# Side-chain substitutions in a minibinder against a Bacteroidales membrane-binding protein

A phenylalanine projects from the strands of the target, a membrane-binding protein from Bacteroidales, and both helices of a 65-residue minibinder rest on it.

Target sequence: MRVKSRLLCLIILLLGSISKIEAQKTLTKEELNDSTYTCRLDGVYVLMDKTRRTILSFKNGKKHGQWITFDKDLSFWVETFENGKRQGLFSSSTIYGGVFGYYDNDQKEGYWCEVEEGRGEEGNYHKGQRTGIWKCYNYSEERLWTGSYKRGLKDGVWICHESNHPEHILVKEIFRMGVLESSVTFED

Starting binder: MEFDKEEVQEMKDIVESKLEEVEEEMKHDPDPGPRKARGQYRDQLKGLIEQLEEILEELDEEEEE

Structure prediction before any mutation:
Amino acid sequence: MRVKSRLLCLIILLLGSISKIEAQKTLTKEELNDSTYTCRLDGVYVLMDKTRRTILSFKNGKKHGQWITFDKDLSFWVETFENGKRQGLFSSSTIYGGVFGYYDNDQKEGYWCEVEEGRGEEGNYHKGQRTGIWKCYNYSEERLWTGSYKRGLKDGVWICHESNHPEHILVKEIFRMGVLESSVTFED
Amino acid sequence: MEFDKEEVQEMKDIVESKLEEVEEEMKHDPDPGPRKARGQYRDQLKGLIEQLEEILEELDEEEEE
């Protein structure tokens, strides 16, 4: 016996407010990229693009709400839009890692954690530029760099040590607004 | 195109695995800023799981019809 699946889409609107809404229709990638078509969209849609499926919404012709994508490679990501611009939580997950952080008017803002194959970085952004203390992991070499950014440029002392042995300082670098001024390597 | 039950179950499994990772990281997060950000991510993942559970329940009801 064959059971016909129904297309279902859910829009998450703030914590604890979840509504069951069926998508109005399935969009193609060509339709999504055509502003003369999207300018009239309002409601929830599904995009099918190769191995990806995206539940997305528009409000008055502009990207709106959470856009949730799943891919057959077990990856997924969520983008949050307001008036056509990224506004709110962004997250992604792959088998190698993932990313999460916040956008304010299309710019990274606040704490971000960015992990990809073999490497990870975390720290704060302000208006799209790295600021303050950052931790930068090299997982294959088991090394951790800690230091500061000022307006997107490395500034001050940067320390590299073994990830699980902070007492084993390997390298010390000193930067002044992105320019490496000195470097000392501590062997073994 | 339609979501089948197996695809939705895989989606849910992936999100649950990530949620476990995030909750474990939060146990070792001493700073308020990183903890708050991970908490928001955790809550997003929980919301996704709830949505996927509702879809699975509807697909199960359709199969019984």
């Amino acid at each position: 016996m064959r059971v016909k699946s129904r297309l279902l889409c859910l829009i998450i609107l703030l914590l604890g407010s979840i509504s069951k809404i069926e998508a109005q229709k399935t969009l193609t990638k060509e339709e999504l990229n055509d502003s003369t078509y999207t300018c009239r969209l309002d409601g929830v849609y599904v995009l099918m693009d190769k191995t990806r499926r995206t539940i997305l919404s528009f409000k008055n012709g502009k990207k709106h709400g959470q856009w949730i994508t799943f891919d057959k490679d077990l990856s997924f990501w969520v983008e949050t839009f307001e008036n056509g611009k990224r506004q709110g939580l962004f997250s992604s997950s792959t088998i190698y890692g993932g990313v999460f952080g916040y956008y304010d008017n299309d710019q990274k803002e606040g704490y971000w954690c960015e992990v990809e194959e073999g490497r990870g970085e975390e720290g704060n952004y302000h208006k799209g530029q790295r600021t303050g203390i950052w931790k930068c992991y090299n997982y294959s070499e088991e090394r951790l760099w800690t230091g500061s950014y000022k307006r997107g440029l490395k500034d001050g002392v940067w320390i590299c040590h073994e990830s699980n042995h902070p007492e084993h300082i390997l390298v010390k670098e000193i930067f002044r607004m992105g320019v490496l001024e000195s470097s000392v390597t501590f062997e073994d | 195109m339609e979501f089948d039950k197996e695809e939705v179950q895989e989606m849910k499994d992936i999100v649950e695995s990530k949620l476990e990772e995030v909750e474990e990281e939060m146990k070792h997060d001493p700073d308020p800023g990183p903890r708050k950000a991970r908490g928001q991510y955790r809550d997003q993942l929980k919301g996704l799981i709830e949505q996927l559970e509702e879809i699975l329940e509807e697909l199960d009801e359709e199969e019984e019809e």

All structures and binding outcomes here are computer predictions, not measurements. Each round applies the substitutions in its heading to the incumbent, the best design so far. Residues belong to the binder unless assigned to the target.

## Methionine 1 to threonine, tyrosine 41 to leucine

Met1 grazes target Leu7, while Tyr41, in the second helix, lies against target Ser91 and Phe100. The variant comes out behind in the prediction. Leu41 meets target Leu89 and Phe100, the binder shifts, and Gln44 loses its hydrogen bond to target Ser91. Leucine may fill the ring's space poorly.

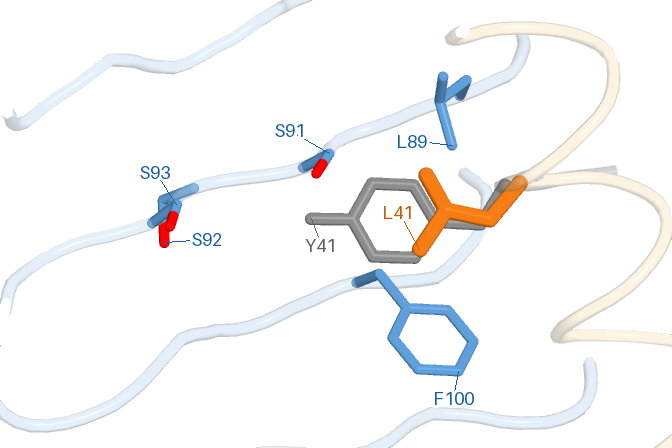
Tyrosine 41 to leucine near target Ser91 and Phe100, with the old side chain gray, the new orange and target residues blue. In every panel, a dashed line is a polar contact in that particular model; a bond that most other predictions lack is treated as absent in the text.

## Isoleucine 14 to methionine, tyrosine 41 to phenylalanine

Ile14, in the first helix, touches target Leu74 and Phe76; Tyr41 gives up only its hydroxyl. The result is a predicted loss. In a shifted pose, Met14 trades target Phe76 for Phe70, while Phe41 keeps the ring's contacts. Either substitution could be responsible.

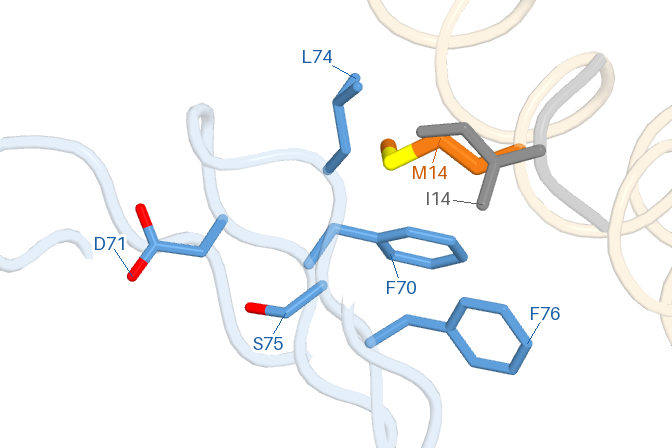
Isoleucine 14 to methionine among target Phe70, Leu74 and Phe76.

## Tyrosine 41 to phenylalanine, aspartate 43 to glutamate

The same ring substitution now accompanies one at Asp43, which has no lasting partner. This design is predicted to bind far more weakly. Phe41 still meets target Ser91 and Phe100, and Glu43 remains free, so the contacts leave the size of the loss unexplained.

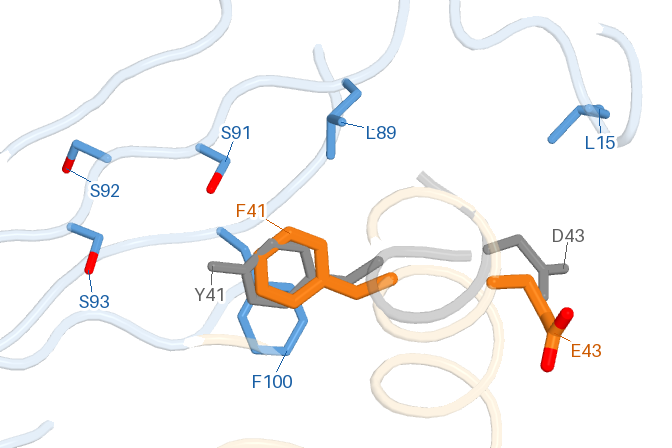
Tyrosine 41 to phenylalanine and aspartate 43 to glutamate, with target Ser91 and Phe100.

## Arginine 38 to alanine, glutamate 62 to isoleucine

Toward opposite ends of the second helix, Arg38 leans on target Phe100 and Glu62 forms a salt bridge with target Arg6. The predicted loss is large. The binder cannot be placed reliably, perhaps because both ends lose an anchor.

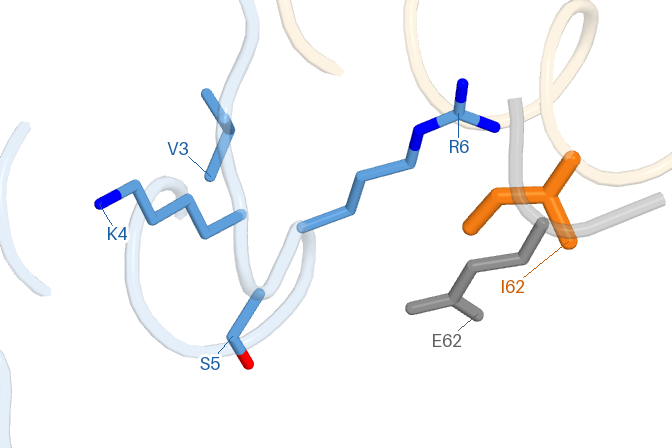
Glutamate 62 to isoleucine near target Arg6.

## Arginine 38 to alanine, glutamine 51 to arginine

Arg38 is again shortened beside target Phe100, while Gln51 only brushes target Leu10, Ile12 and Ile68. By the model, the variant is much less likely to bind. No dependable pose emerges; lost packing and a new charge among hydrophobic residues are both plausible causes.

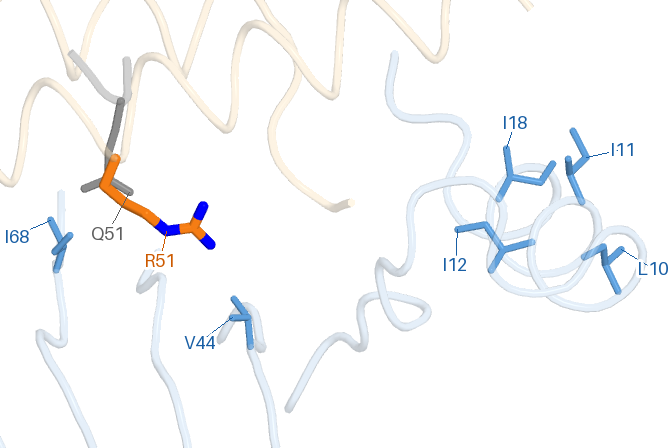
Glutamine 51 to arginine near target Leu10, Ile12 and Ile68.

## Tyrosine 41 to phenylalanine, glutamate 58 to alanine

Tyr41 sits against target Ser91 and Phe100, and Glu58 against target Leu8. These substitutions are expected to reduce affinity. The binder moves, and Ala58 holds no stable contact. Every Phe41 variant so far has fallen behind, suggesting that the hydroxyl matters, although none isolates it.

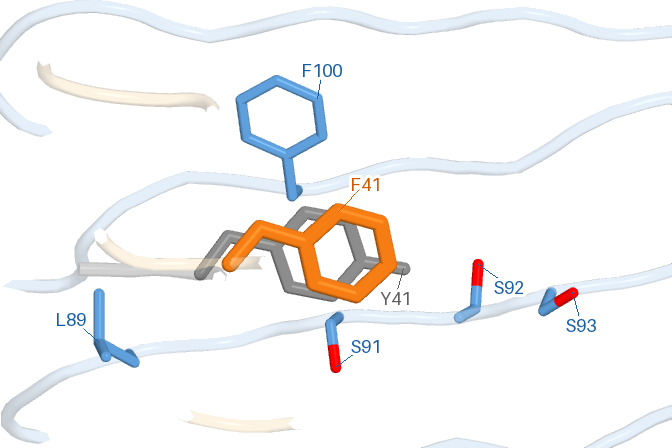
Tyrosine 41 to phenylalanine beside target Ser91 and Phe100.

## Methionine 11 to isoleucine, lysine 18 to tyrosine

Along the first helix, Met11 covers target Phe70 and Lys18 lies across target Phe76 and Ser93. The pair comes out far behind in the prediction. Without a trustworthy pose, one can only infer that branched or bulky replacements fit less well than the flexible originals.

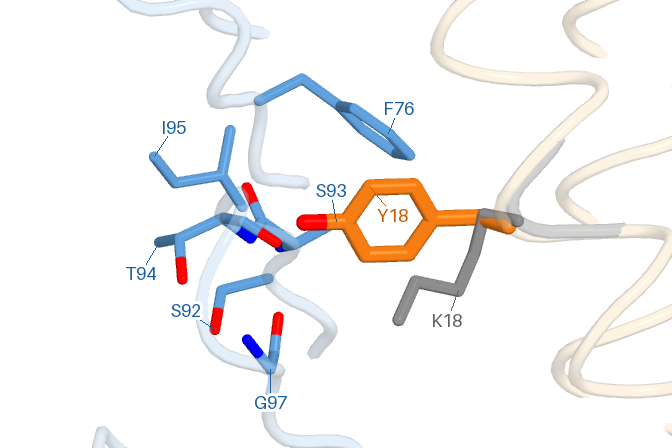
Lysine 18 to tyrosine, overlaid on the earlier pose, near target Phe76 and Ser93.

## Histidine 28 to lysine, glutamine 44 to tryptophan

His28 has no regular partner, whereas Gln44, midway along the second helix, touches target Val78 and Leu89 and hydrogen-bonds to target Ser91. The variant comes out ahead in the prediction and becomes the incumbent.

Trp44 keeps both hydrophobic partners and adds packing and a hydrogen bond with target Gln66. As the pose adjusts, Tyr41 takes over the bond to target Ser91 and Asp31 forms a salt bridge with target Lys135, although Asp29 approaches target Glu122 and Leu48 leaves target Ile68. The indole, a broad nonpolar surface with a hydrogen-bond donor, is the likelier cause, but Lys28 may contribute.

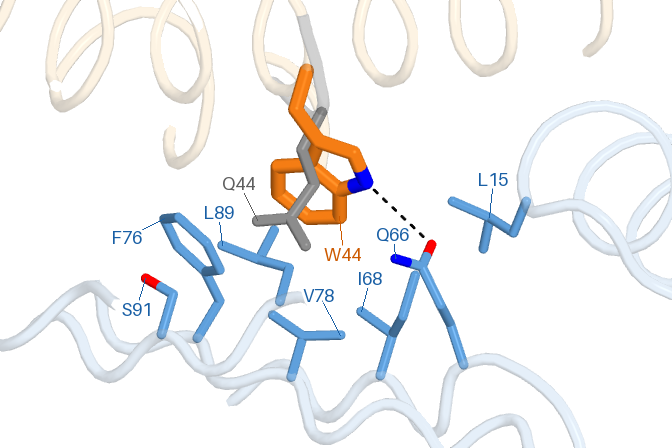
Glutamine 44 to tryptophan among target Gln66, Val78 and Leu89.

## Glutamate 10 to aspartate, tryptophan 44 to leucine, glycine 47 to methionine

Of these, only Trp44 consistently engages the target, at its Gln66, Val78 and Leu89. A large predicted loss follows. Leu44 retains target Leu89 and, like Met47, reaches target Leu13, which apparently cannot compensate for leaving target Gln66 and Val78.

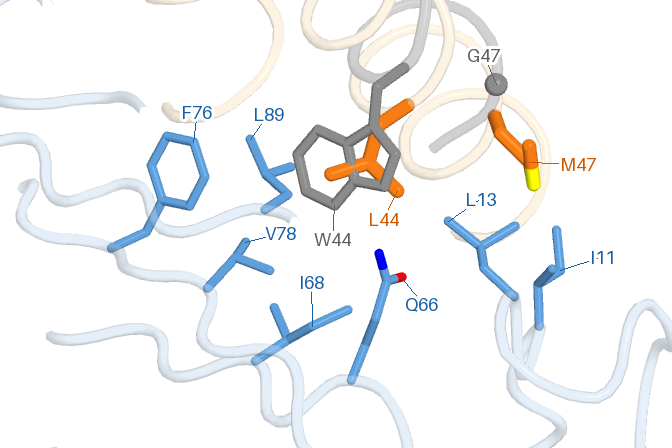
Tryptophan 44 to leucine and glycine 47 to methionine, with target Leu13, Gln66 and Leu89.

## Valine 15 to tyrosine, tryptophan 44 to asparagine

Val15 rests on target Phe70, and Trp44 spans the patch around target Val78. Binding is predicted to be much weaker. The pose is uncertain: tyrosine may crowd the first helix's contact, and asparagine may be too small and polar to replace the indole.

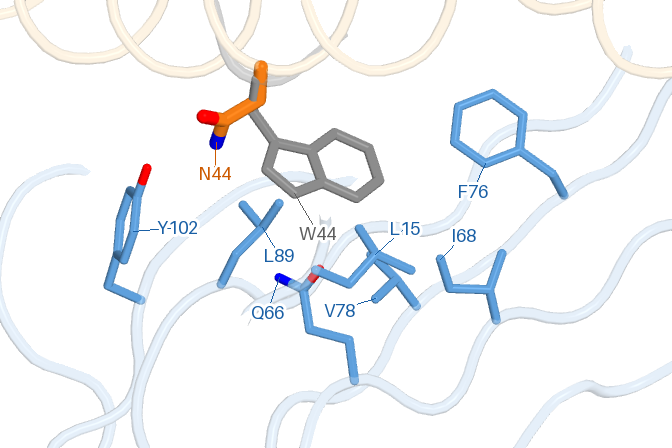
Tryptophan 44 to asparagine, overlaid on the earlier pose, near target Gln66, Val78 and Leu89.

## Isoleucine 14 to alanine, glutamine 51 to serine, isoleucine 55 to leucine

Ile14 contacts target Leu74 and Phe76. Gln51 and Ile55 lie against target Leu10, with Gln51 also hydrogen-bonding to its backbone. The variant is predicted to bind more tightly, and all three substitutions are carried forward.

Ala14 keeps only target Leu74, while Ser51 and Leu55 merely skim target Leu10 and its neighbours. Elsewhere, Met11 gains target Arg53 and Glu2 loses target Met48. These sparser contacts do not explain the gain, though reduced bulk might let the helices settle.

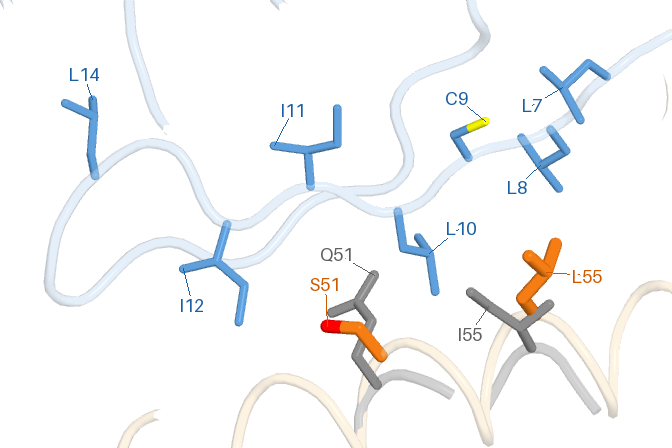
Glutamine 51 to serine and isoleucine 55 to leucine near target Leu8, Leu10 and Ile12.

## Glutamate 21 to glutamine, aspartate 29 to asparagine

Glu21 makes no persistent contact, and Asp29, in the connecting loop, lies near the similarly charged target Glu122. The prediction is essentially unchanged, and the incumbent stays. Asn29 grazes that glutamate, suggesting that any repulsion costs little.

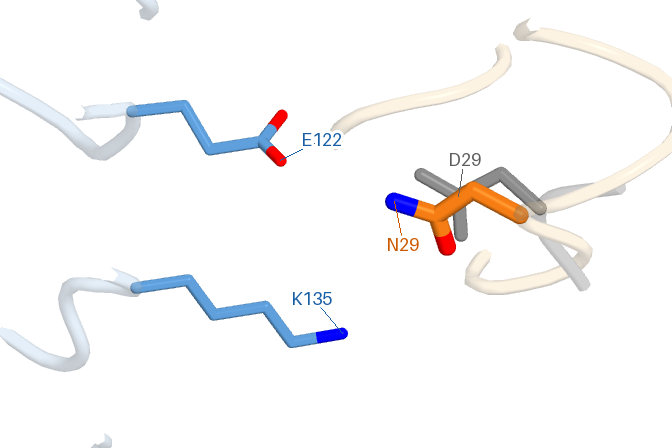
Aspartate 29 to asparagine near target Glu122 and Lys135.

## Phenylalanine 3 to leucine, arginine 38 to glutamine, leucine 59 to valine

Phe3, in the opening loop, nestles among target Val46, Met48, Arg53 and Ile55. Arg38 touches target Phe100 and pairs with target Glu122, while Leu59 is unengaged. By the model, this variant is less likely to bind. Leu3 reaches only target Leu7 and Arg53, and Gln38 keeps the packing without the salt bridge. Either deficit could account for the result.

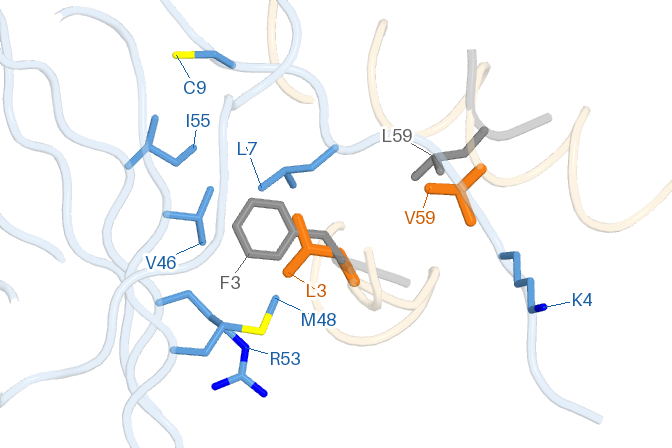
Phenylalanine 3 to leucine and leucine 59 to valine, with target Leu7, Val46, Met48 and Arg53.

## Tyrosine 41 to methionine, serine 51 to alanine, glutamate 64 to aspartate

Tyr41 hydrogen-bonds to target Ser91 and touches target Phe100, Ser51 brushes target Leu10 and Ile12, and Glu64 is free. The design comes out behind in the prediction. Met41 meets target Leu89 and Ser91 but forfeits the hydrogen bond and the aromatic contact, the probable cause.

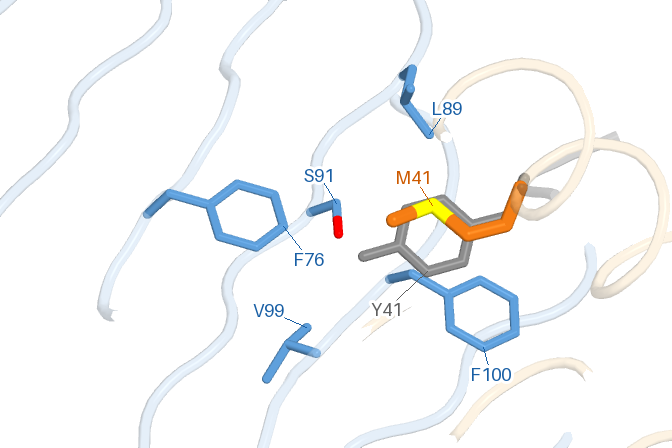
Tyrosine 41 to methionine among target Leu89, Ser91 and Phe100.

## Aspartate 29 to asparagine, proline 34 to glycine

Asp29 neighbours target Glu122, and Pro34, early in the second helix, rests on target Tyr111. Predicted binding stays about level, so neither substitution is kept. Gly34 scarcely reaches the ring, implying that the proline's packing contributes little.

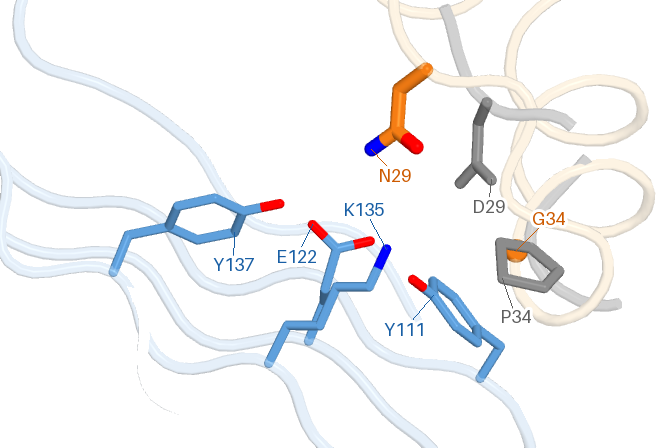
Aspartate 29 to asparagine and proline 34 to glycine, with target Tyr111 and Glu122.

## Lysine 18 to asparagine, aspartate 29 to asparagine

Lys18 lies across target Phe76 and Ser93, with Asp29 still beside target Glu122. Expected affinity hardly moves, and the incumbent remains. Asn18 preserves both of the lysine's contacts, so a positive charge seems unnecessary there.

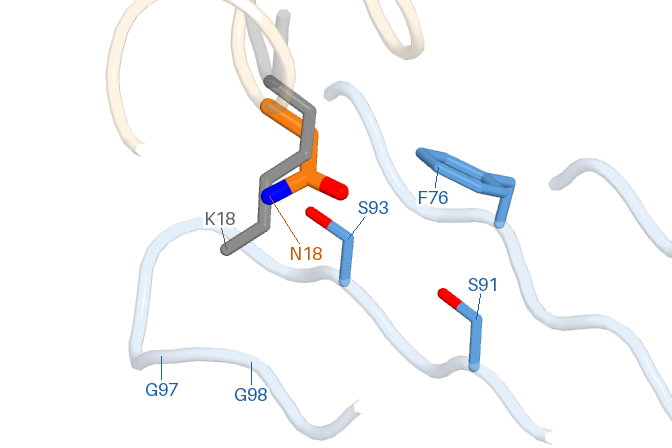
Lysine 18 to asparagine near target Phe76 and Ser93.

## The substitutions carried forward

The best design combines histidine 28 to lysine and glutamine 44 to tryptophan with isoleucine 14 to alanine, glutamine 51 to serine and isoleucine 55 to leucine. It comes out far ahead of the start in the prediction, with a confidently modelled interface.

Final binder: MEFDKEEVQEMKDAVESKLEEVEEEMKKDPDPGPRKARGQYRDWLKGLIESLEELLEELDEEEEE

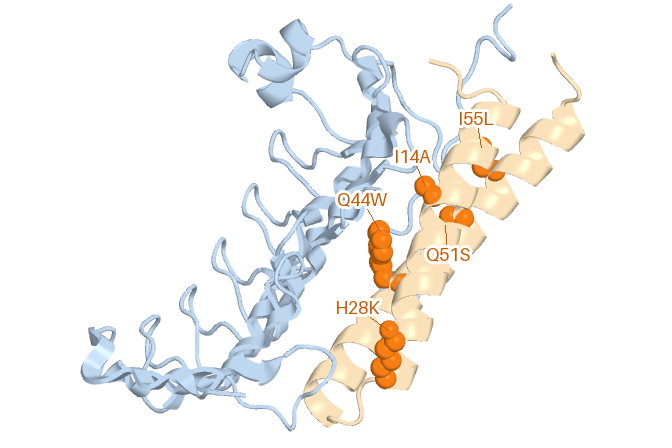
The final complex, with the target pale blue, the binder pale orange and the substituted side chains as orange spheres.

The predictions favor aromatic side chains that can also hydrogen-bond at the centre of the second helix: tryptophan at 44 for target Gln66, Val78 and Leu89, and tyrosine at 41 for target Ser91 and Phe100. They also favor retaining Phe3 in its largely hydrophobic patch, Arg38 beside target Phe100 and Glu122, and nonpolar Met11 and Val15 over the surface formed by target Phe70 and Phe76.

Small residues are accommodated at 14 and 51, while asparagine at 18 or 29 and glycine at 34 make little difference. The predictions argue against shrinking 3, 38 or 44, replacing Tyr41, and introducing tyrosine at 15 or 18 or arginine at 51. Because every round combines substitutions, each of these individual preferences remains an inference.